# Designing a nanobody against a Magnaporthaceae hydrophobin

The target is a hydrophobin from Magnaporthaceae, one of the small secreted fungal proteins known for coating surfaces and interfaces. Its binding site poses a mixed chemical problem. Greasy and aromatic side chains offer a nanobody something to bury against, but acidic and basic groups sit close by, and each of them must be matched, or at least not offended. A binder therefore needs hydrophobic bulk in some places and well-chosen polarity in others, often only a few residues apart.

Target sequence: MFKSTILALGAVALLGGQAAAFNTCEANRIYCGYELIEQPEPDRTLWTIRVNAALTRAGQTPITVDKQIQSRFRCNTDRVSLTFVNFCLSTPGSFCQPRDNQACNGIDSCCLPV

Starting nanobody sequence: DVQLVESGGGLVQPGGSLRLSCAASGDIFRIIFSGWYRQAPGKQRELVATIFGSGGTLYADSVKGRFTISRDNAKNTVYLQMNSLRPEDTAVYYCNALIKGSSGSIGPYWGQGTLVTVSS

Structure prediction before any mutation:
């Protein structure tokens, strides 16, 4: 399992915050919507479709930009489809924290109000 | 620790323009995303625009074509250019950002808000 395939390319060499694009996710890991959608095209469109499908399946309609970027999604075992977990902005002041935030667990995103 | 300071709010007539600024200072290693929320009296806070570290942008449907988010990385400043303003754009506008510091801290940060009033 290549957990850190992007890590070495994206973290150090990309001053200004750009990471390498990807079109599959790590099975069972939980992502913030923005971690998936901020890809360059065509991967942004791809991930936006998958995020919207997960929101629709979970009854999270109408779909808003907040729900697309500030919700948590589990990567399904097929590594391409997503399951909606929750919307972090349901708690005022809470944001979806990226997967590498140690205040969560360093591997899955979480919602934090601090 | 990071501080976000908004400026540029004020009173403007319908159809007018304003440019909001949000300057970030402090322990900034990487800005993951930044953007603008607004809250009108008695309403829920809503996202207006987001700019990602990659440069990609997203906008609320209510502001597409009228508002533009941009940034100046040298100044750690995010801008919201608001054109064709309408009375329903009246709100307190809050800058927000998710920023990783050099110390390894990651936190959401919010500004204090700047009032935009659109009325004739």
């Amino acid at each position: 399992m290549f957990k850190s395939t992007i890590l070495a390319l994206g973290a150090v060499a990309l001053l200004g915050g750009q990471a390498a694009a990807f079109n599959t996710c790590e099975a069972n890991r939980i992502y913030c919507g923005y971690e998936l959608i901020e890809q360059p095209e065509p991967d942004r469109t791809l991930w936006t479709i998958r995020v919207n499908a997960a929101l629709t399946r979970a009854g999270q309609t109408p779909i808003t930009v907040d729900k697309q970027i500030q919700s948590r999604f589990r990567c399904n075992t097929d590594r391409v489809s997503l399951t909606f977990v929750n919307f972090c902005l349901s708690t005022p002041g809470s944001f979806c924290q990226p997967r590498d935030n140690q205040a969560c667990n360093g591997i899955d995103s979480c919602c934090l109000p601090v | 620790d990071v501080q976000l300071v908004e400026s540029g709010g004020g009173l403007v007539q319908p159809g007018g323009s304003l440019r909001l600024s949000c300057a970030a200072s402090g322990d900034i290693f990487r800005i993951i995303f930044s953007g603008w929320y607004r809250q009108a009296p008695g309403k829920q806070r809503e996202l207006v625009a987001t700019i990602f570290g990659s440069g990609g942008t997203l906008y609320a449907d209510s502001v597409k074509g009228r508002f533009t988010i941009s940034r100046d990385n040298a100044k750690n400043t995010v801008y919201l250019q608001m054109n064709s303003l309408r009375p329903e754009d009246t709100a307190v506008y809050y800058c927000n950002a998710l920023i990783k510091g050099s110390s390894g801290s990651i936190g959401p940060y919010w500004g204090q808000g700047t009032l935009v009033t659109v009325s004739s």

Residues are numbered sequentially along each chain as shown. The effects on binding are estimates from modelled structures, which are themselves computed, and none has been tested by experiment.

In the starting model, the binder's CDR1 residues I32 and F33 packed against the target's Y34, and F33 also reached F95. In CDR2, F52 covered Y34, E38 and I69, while T50 packed on I69 and L58 on V65. The side chain of S54 hydrogen-bonded to the backbone of E38. From the framework, Y37 hydrogen-bonded to D66 and L47 packed on V65 and D66. CDR3 added N96 and P108 against F95, L98 against Y34, and I106 against P98 and N101. This design was the first baseline.

## F to W at position 33

Replacing F33 in CDR1 with tryptophan gave a mutant that scored far above the starting design, and it became the new baseline. The phenylalanine had packed on the target's Y34 and F95, and the tryptophan kept both partners. Elsewhere, the binder's Y37 gained packing on F95. A likely reason for the gain is size: tryptophan offers a larger aromatic surface to the same two aromatic residues.

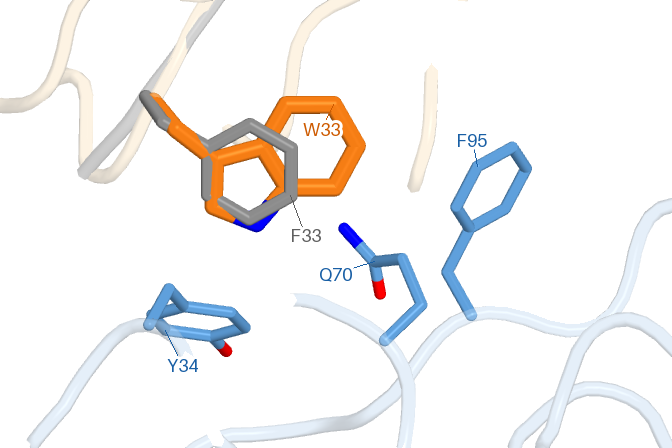
Close-up of F to W at position 33, with the old side chain in gray, the new one in orange and the target's Y34, Q70 and F95 in blue. These views use one predicted model apiece and draw its polar contacts as dashes; the text counts only contacts that most of the models share.

## R to W at position 30, with P to Y at position 108

This mutant joined a CDR1 replacement, R30 to tryptophan, with a CDR3 replacement, P108 to tyrosine. It was expected to be a weaker binder than the baseline, so neither change was kept. Position 30 had no steady contact with the target before or after. Y108 made more contacts than the proline had: it still packed on F95, added Q97 and V114, and hydrogen-bonded to Q70 and to the backbone of C96. Yet W33 and N96 both lost their packing on F95, and S54 lost its hydrogen bond to the backbone of E38. The new contacts may have come at the expense of established ones, though the pair cannot show which replacement was responsible.

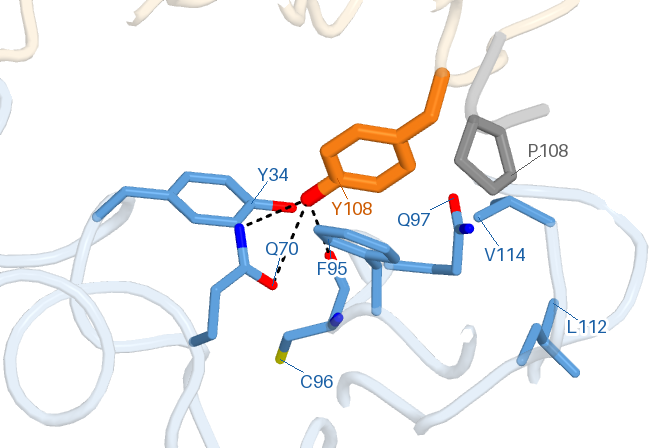
Close-up of P to Y at position 108, with the target's Y34, Q70, F95, C96, Q97, L112 and V114 drawn.

## L to V at position 98

With L98 in CDR3 replaced by valine, the modelled interface deteriorated sharply, and the baseline stood. The leucine had made only slight contact with the target's Y34, C96, Q97 and P98; the valine made no steady contact at all. The losses spread further: W33 and Y37 no longer packed on F95, and Y37 also left D66. New contacts from W33 to Q70, from P108 to V114 and from the backbone of G107 to Q97 did not make up for this. Valine's shorter side chain probably explains the lost local contact, but such slight contacts do not by themselves account for so large a drop.

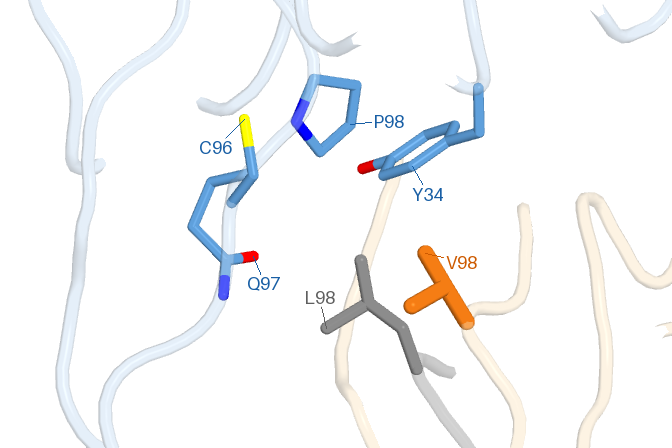
Close-up of L to V at position 98, with the target's Y34, C96, Q97 and P98 drawn.

## F to Y at position 52, with S to K at position 54

Two CDR2 residues changed together here, F52 to tyrosine and S54 to lysine, and the mutant scored far below the baseline. Neither was carried forward. Before the change, F52 packed on the target's Y34, E38 and I69, while S54 packed on E38 and hydrogen-bonded to its backbone. The model did not settle on a reliable placement for the mutant, so its new contacts cannot be read. The result says that this pair was poorly tolerated in the prediction, not which member did the harm.

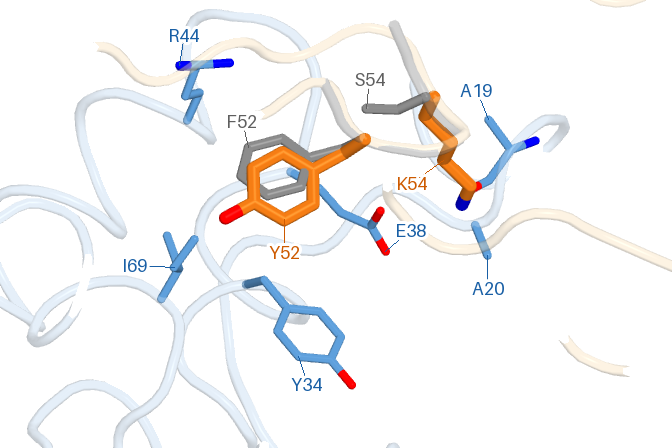
Close-up of F to Y at position 52 and S to K at position 54, laid onto the earlier design's pose, with the target's A19, A20, Y34, E38, R44 and I69 drawn.

## G to L at position 56

The replacement of G56 in CDR2 with leucine improved the modelled interface by a large margin and was added to the baseline alongside W33. Glycine had made only marginal contact with the target's R44. Leucine packed on both R44 and E38, and nearby S54 now hydrogen-bonded to E38 through its backbone as well as its side chain. Plausibly, the leucine supplied bulk where glycine had no side chain to offer, covering the carbon portions of two charged residues.

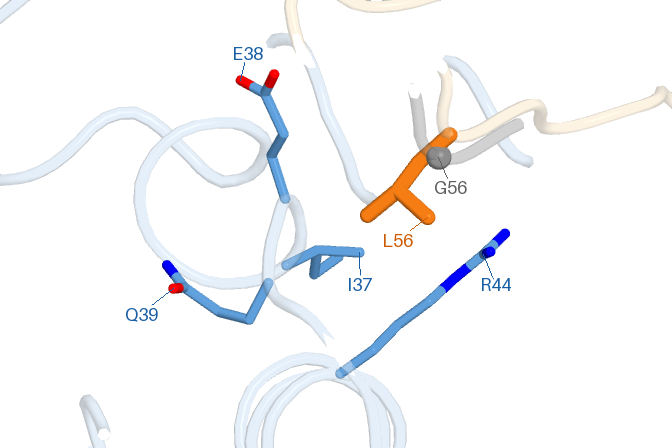
Close-up of G to L at position 56, with the target's I37, E38, Q39 and R44 drawn.

## S to D at position 54

Aspartate in place of S54 produced a mutant predicted to bind far more weakly, and serine was retained. In the baseline, S54 packed on the target's E38 and hydrogen-bonded to it through both backbone and side chain. No dependable pose emerged for the mutant, leaving its own contacts unknown. The simplest inference is charge: the replacement brings a second acid up to E38, where repulsion would be expected.

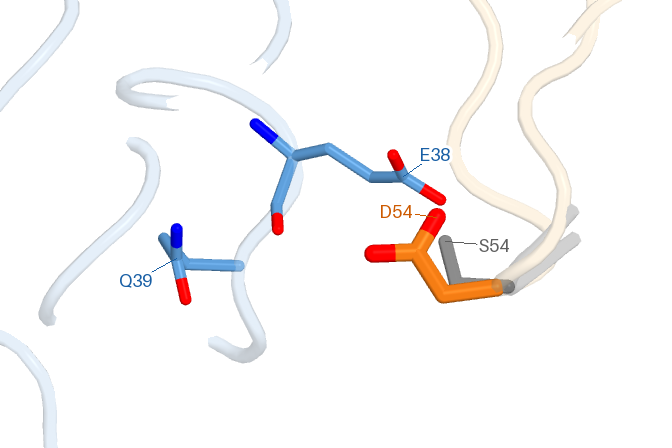
Close-up of S to D at position 54, laid onto the earlier design's pose, with the target's E38 and Q39 drawn.

## P to Y at position 108 alone

Tested without any change at position 30, and now beside L56, the replacement of P108 with tyrosine scored far below the baseline. Proline stayed. It had packed on the target's F95 and P113; tyrosine kept F95 but lost P113. The hydrogen bonds seen for Y108 in the earlier pair did not appear in this model. Tyrosine's larger, more polar side chain may simply fit this spot less well than compact proline, though one lost contact is thin evidence for so large a fall.

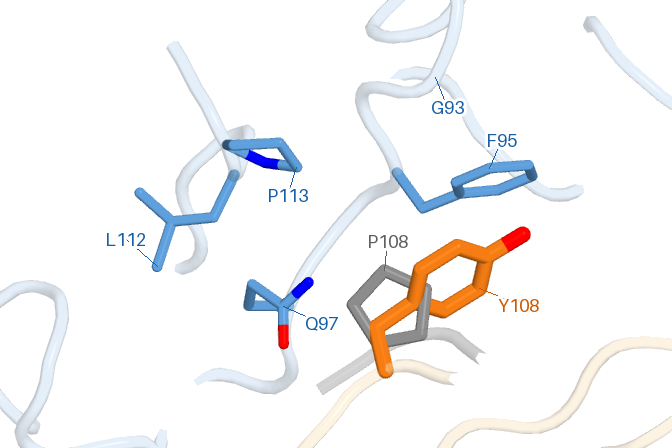
Close-up of P to Y at position 108, with the target's G93, F95, Q97, L112 and P113 drawn.

## W to L at position 33

Leucine at position 33 made the mutant a far weaker predicted binder, so W33 remained in the baseline. Tryptophan had packed on the target's Y34 and F95, whereas leucine held only Y34. Y37 also lost its hydrogen bond and packing to D66, and F52 lost its packing on I69. Leucine is hydrophobic but smaller and not aromatic, which probably left F95 without a partner from this position.

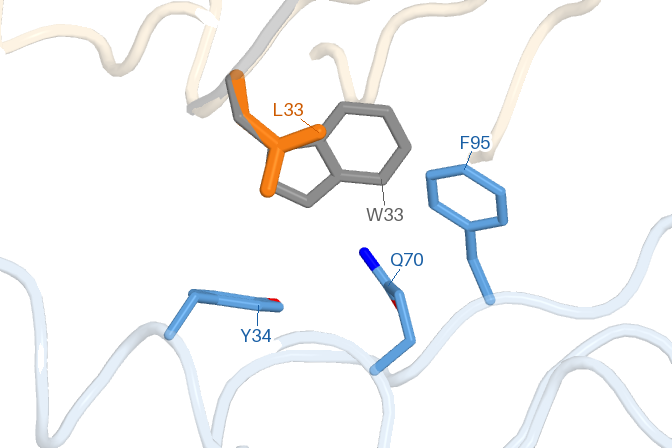
Close-up of W to L at position 33, with the target's Y34, Q70 and F95 drawn.

## F to R at position 52

This single CDR2 replacement put arginine where F52 had been, and the modelled interface deteriorated badly. The baseline kept its phenylalanine, which packed on the target's Y34, E38 and I69. No trustworthy placement was obtained for the mutant. Although E38 could in principle welcome a positive charge, a likely cost is that arginine is a poor substitute for an aromatic ring against Y34 and I69.

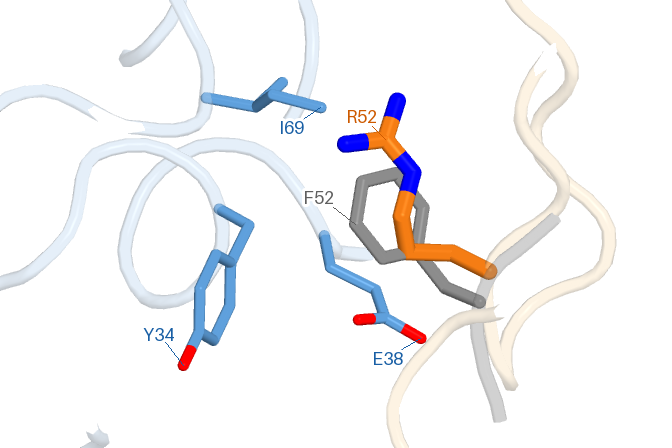
Close-up of F to R at position 52, with the target's Y34, E38 and I69 drawn.

## Y to D at position 59

Exchanging Y59, at the end of CDR2, for aspartate left the mutant level with the baseline, which was not changed. Both side chains made only fleeting contact with the target's V65. Such a large change in size and charge with so little effect suggests that this position lies at the margin of the interface.

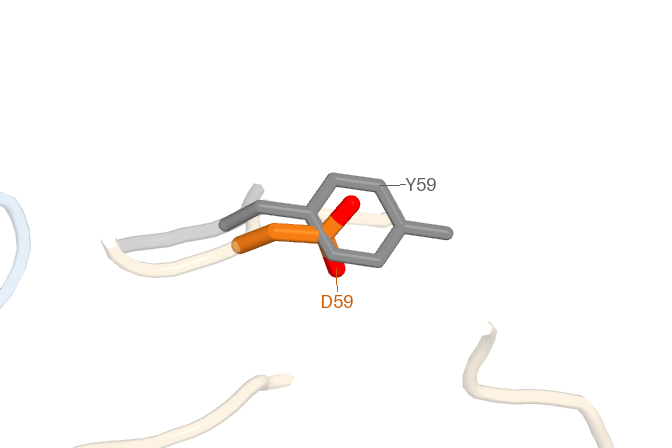
Close-up of Y to D at position 59, where no target residue is close enough to be drawn.

## L to T at position 58

Threonine in place of L58 gave a mutant that scored far below the baseline, and leucine was kept. L58 had packed on the target's V65, while threonine hardly reached it. Y37 also lost packing on D66 and L89, and a new contact between L98 and P98 did not compensate. Threonine is smaller and more polar, a poor exchange where the partner is a greasy valine.

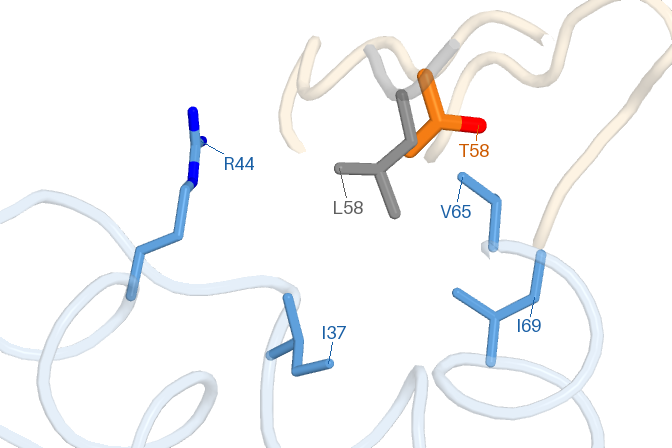
Close-up of L to T at position 58, with the target's I37, R44, V65 and I69 drawn.

## W to M at position 33

Methionine was the next replacement for W33, and it too was expected to be a weaker binder than the baseline, so tryptophan stayed. Methionine packed on the target's Y34 but, like leucine, lost F95. Its length and flexibility did not replace the broad aromatic surface, which is the likeliest reason for the decline.

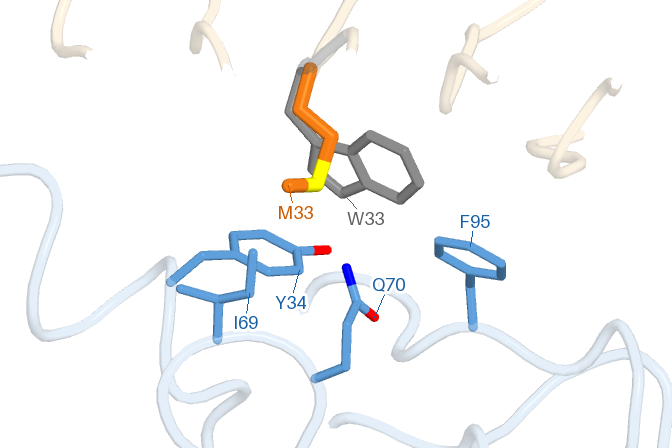
Close-up of W to M at position 33, with the target's Y34, I69, Q70 and F95 drawn.

## Y to G at position 59

Removing the side chain altogether, by replacing Y59 with glycine, made no appreciable difference to the prediction. The baseline stayed as it was. Contact with the target's V65 was minimal before and after, consistent with a position that contributes little through its side chain.

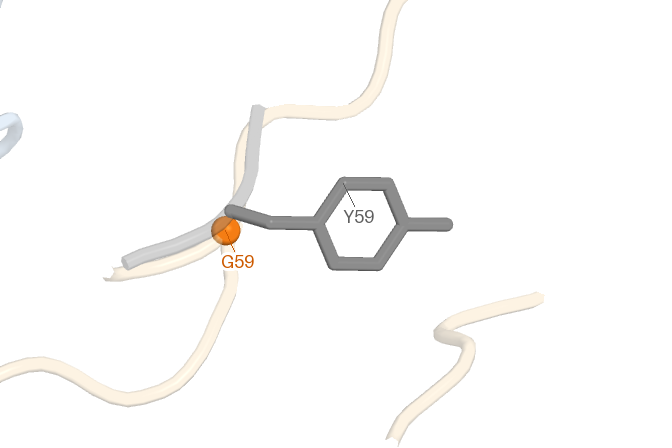
Close-up of Y to G at position 59, where no target residue is close enough to be drawn.

## T to Y at position 50, with F to R at position 52

Here T50 became tyrosine while F52 became arginine, and the mutant was predicted to be a far weaker binder. Neither replacement entered the baseline, in which T50 packed on the target's I69 and F52 on Y34, E38 and I69. Once more the modelled pose was too uncertain to read. Arginine at position 52 had already done badly alone, so the pair reveals little about tyrosine at position 50.

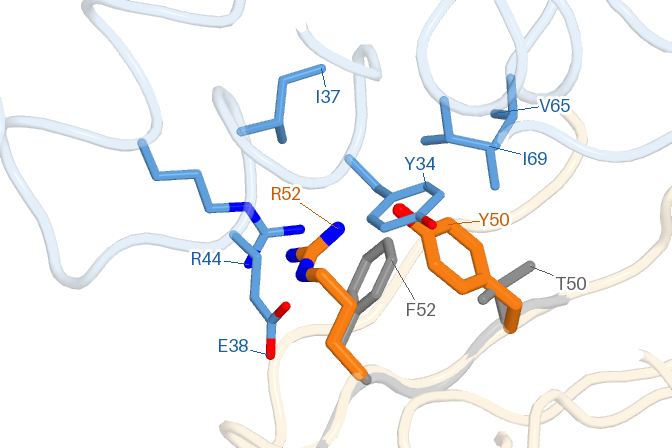
Close-up of T to Y at position 50 and F to R at position 52, laid onto the earlier design's pose, with the target's Y34, I37, E38, R44, V65 and I69 drawn.

## Y to T at position 59, with K to R at position 100

This mutant combined threonine for Y59 in CDR2 with arginine for K100 in CDR3. It scored above the baseline, and both replacements were carried forward. T59 still made only slight contact with the target's V65. At position 100, lysine had no steady partner, whereas arginine formed a salt bridge with D100. That pairing of opposite charges is the more likely source of the gain, especially as other changes at position 59 had been neutral, but the two replacements were not separated.

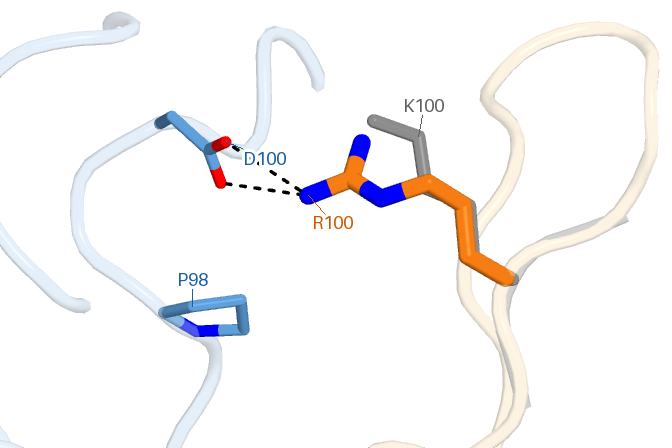
Close-up of K to R at position 100, with the target's P98 and D100 drawn.

## G to Q at position 53, with L to T at position 56

Glutamine for G53 and threonine for L56, both in CDR2, together weakened the predicted binding, and the baseline was left intact. G53 had hydrogen-bonded to the target's E38 through its backbone; Q53 only grazed that residue. L56 had packed on E38 and R44, while T56 kept R44 alone. A new hydrogen bond from the backbone of T57 to R44 did not offset the change. Reduced contact with E38 is a reasonable explanation, with the blame undivided between the two.

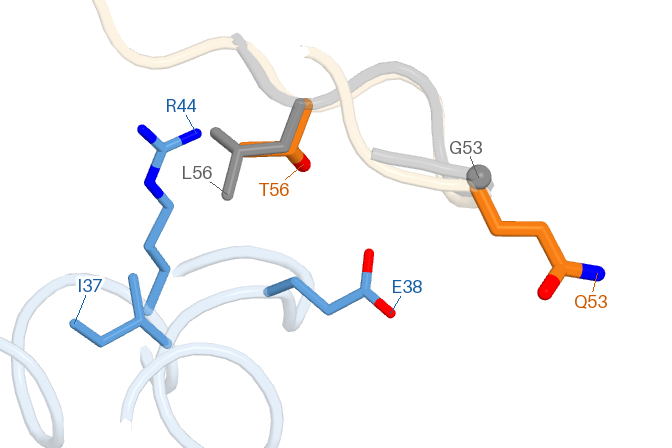
Close-up of G to Q at position 53 and L to T at position 56, with the target's I37, E38 and R44 drawn.

## The final design

The best design overall was the baseline carrying W33, L56, T59 and R100. It scored far above the starting nanobody, and its modelled interface was confident.

Final nanobody sequence: DVQLVESGGGLVQPGGSLRLSCAASGDIFRIIWSGWYRQAPGKQRELVATIFGSGLTLTADSVKGRFTISRDNAKNTVYLQMNSLRPEDTAVYYCNALIRGSSGSIGPYWGQGTLVTVSS

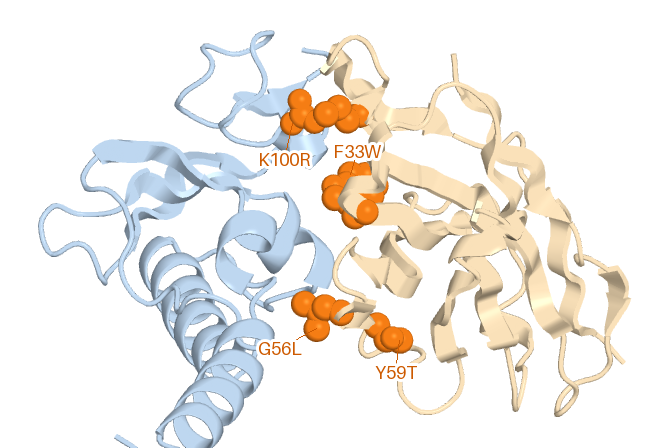
The whole final complex, with the target in pale blue, the binder in pale orange and the side chains that differ from the start as orange spheres.

## What this target wants from a binder

The predictions favor a broad aromatic side chain at position 33, facing the target's Y34 and F95. Tryptophan outscored phenylalanine, leucine and methionine there. At position 52 they favor keeping phenylalanine over Y34, E38 and I69: arginine failed alone, while tyrosine was tried only alongside another change. Leucine suits position 58, against V65, and position 98, where even valine was costly, for reasons the contacts only partly explain.

Around E38 and R44, the favored pattern is leucine at position 56, a small serine at position 54 and glycine at position 53. An added acid beside E38 is best avoided. The cases against lysine at 54, glutamine at 53 and threonine at 56 are weaker, because each was tested in a pair.

In CDR3, compact proline is preferred at position 108, near F95 and P113; tyrosine did worse both in a pair and alone. Arginine at position 100 is attractive for its salt bridge with D100, although its benefit was not isolated from the change at 59. Position 59 itself appears tolerant, and may be the place to accommodate other design needs.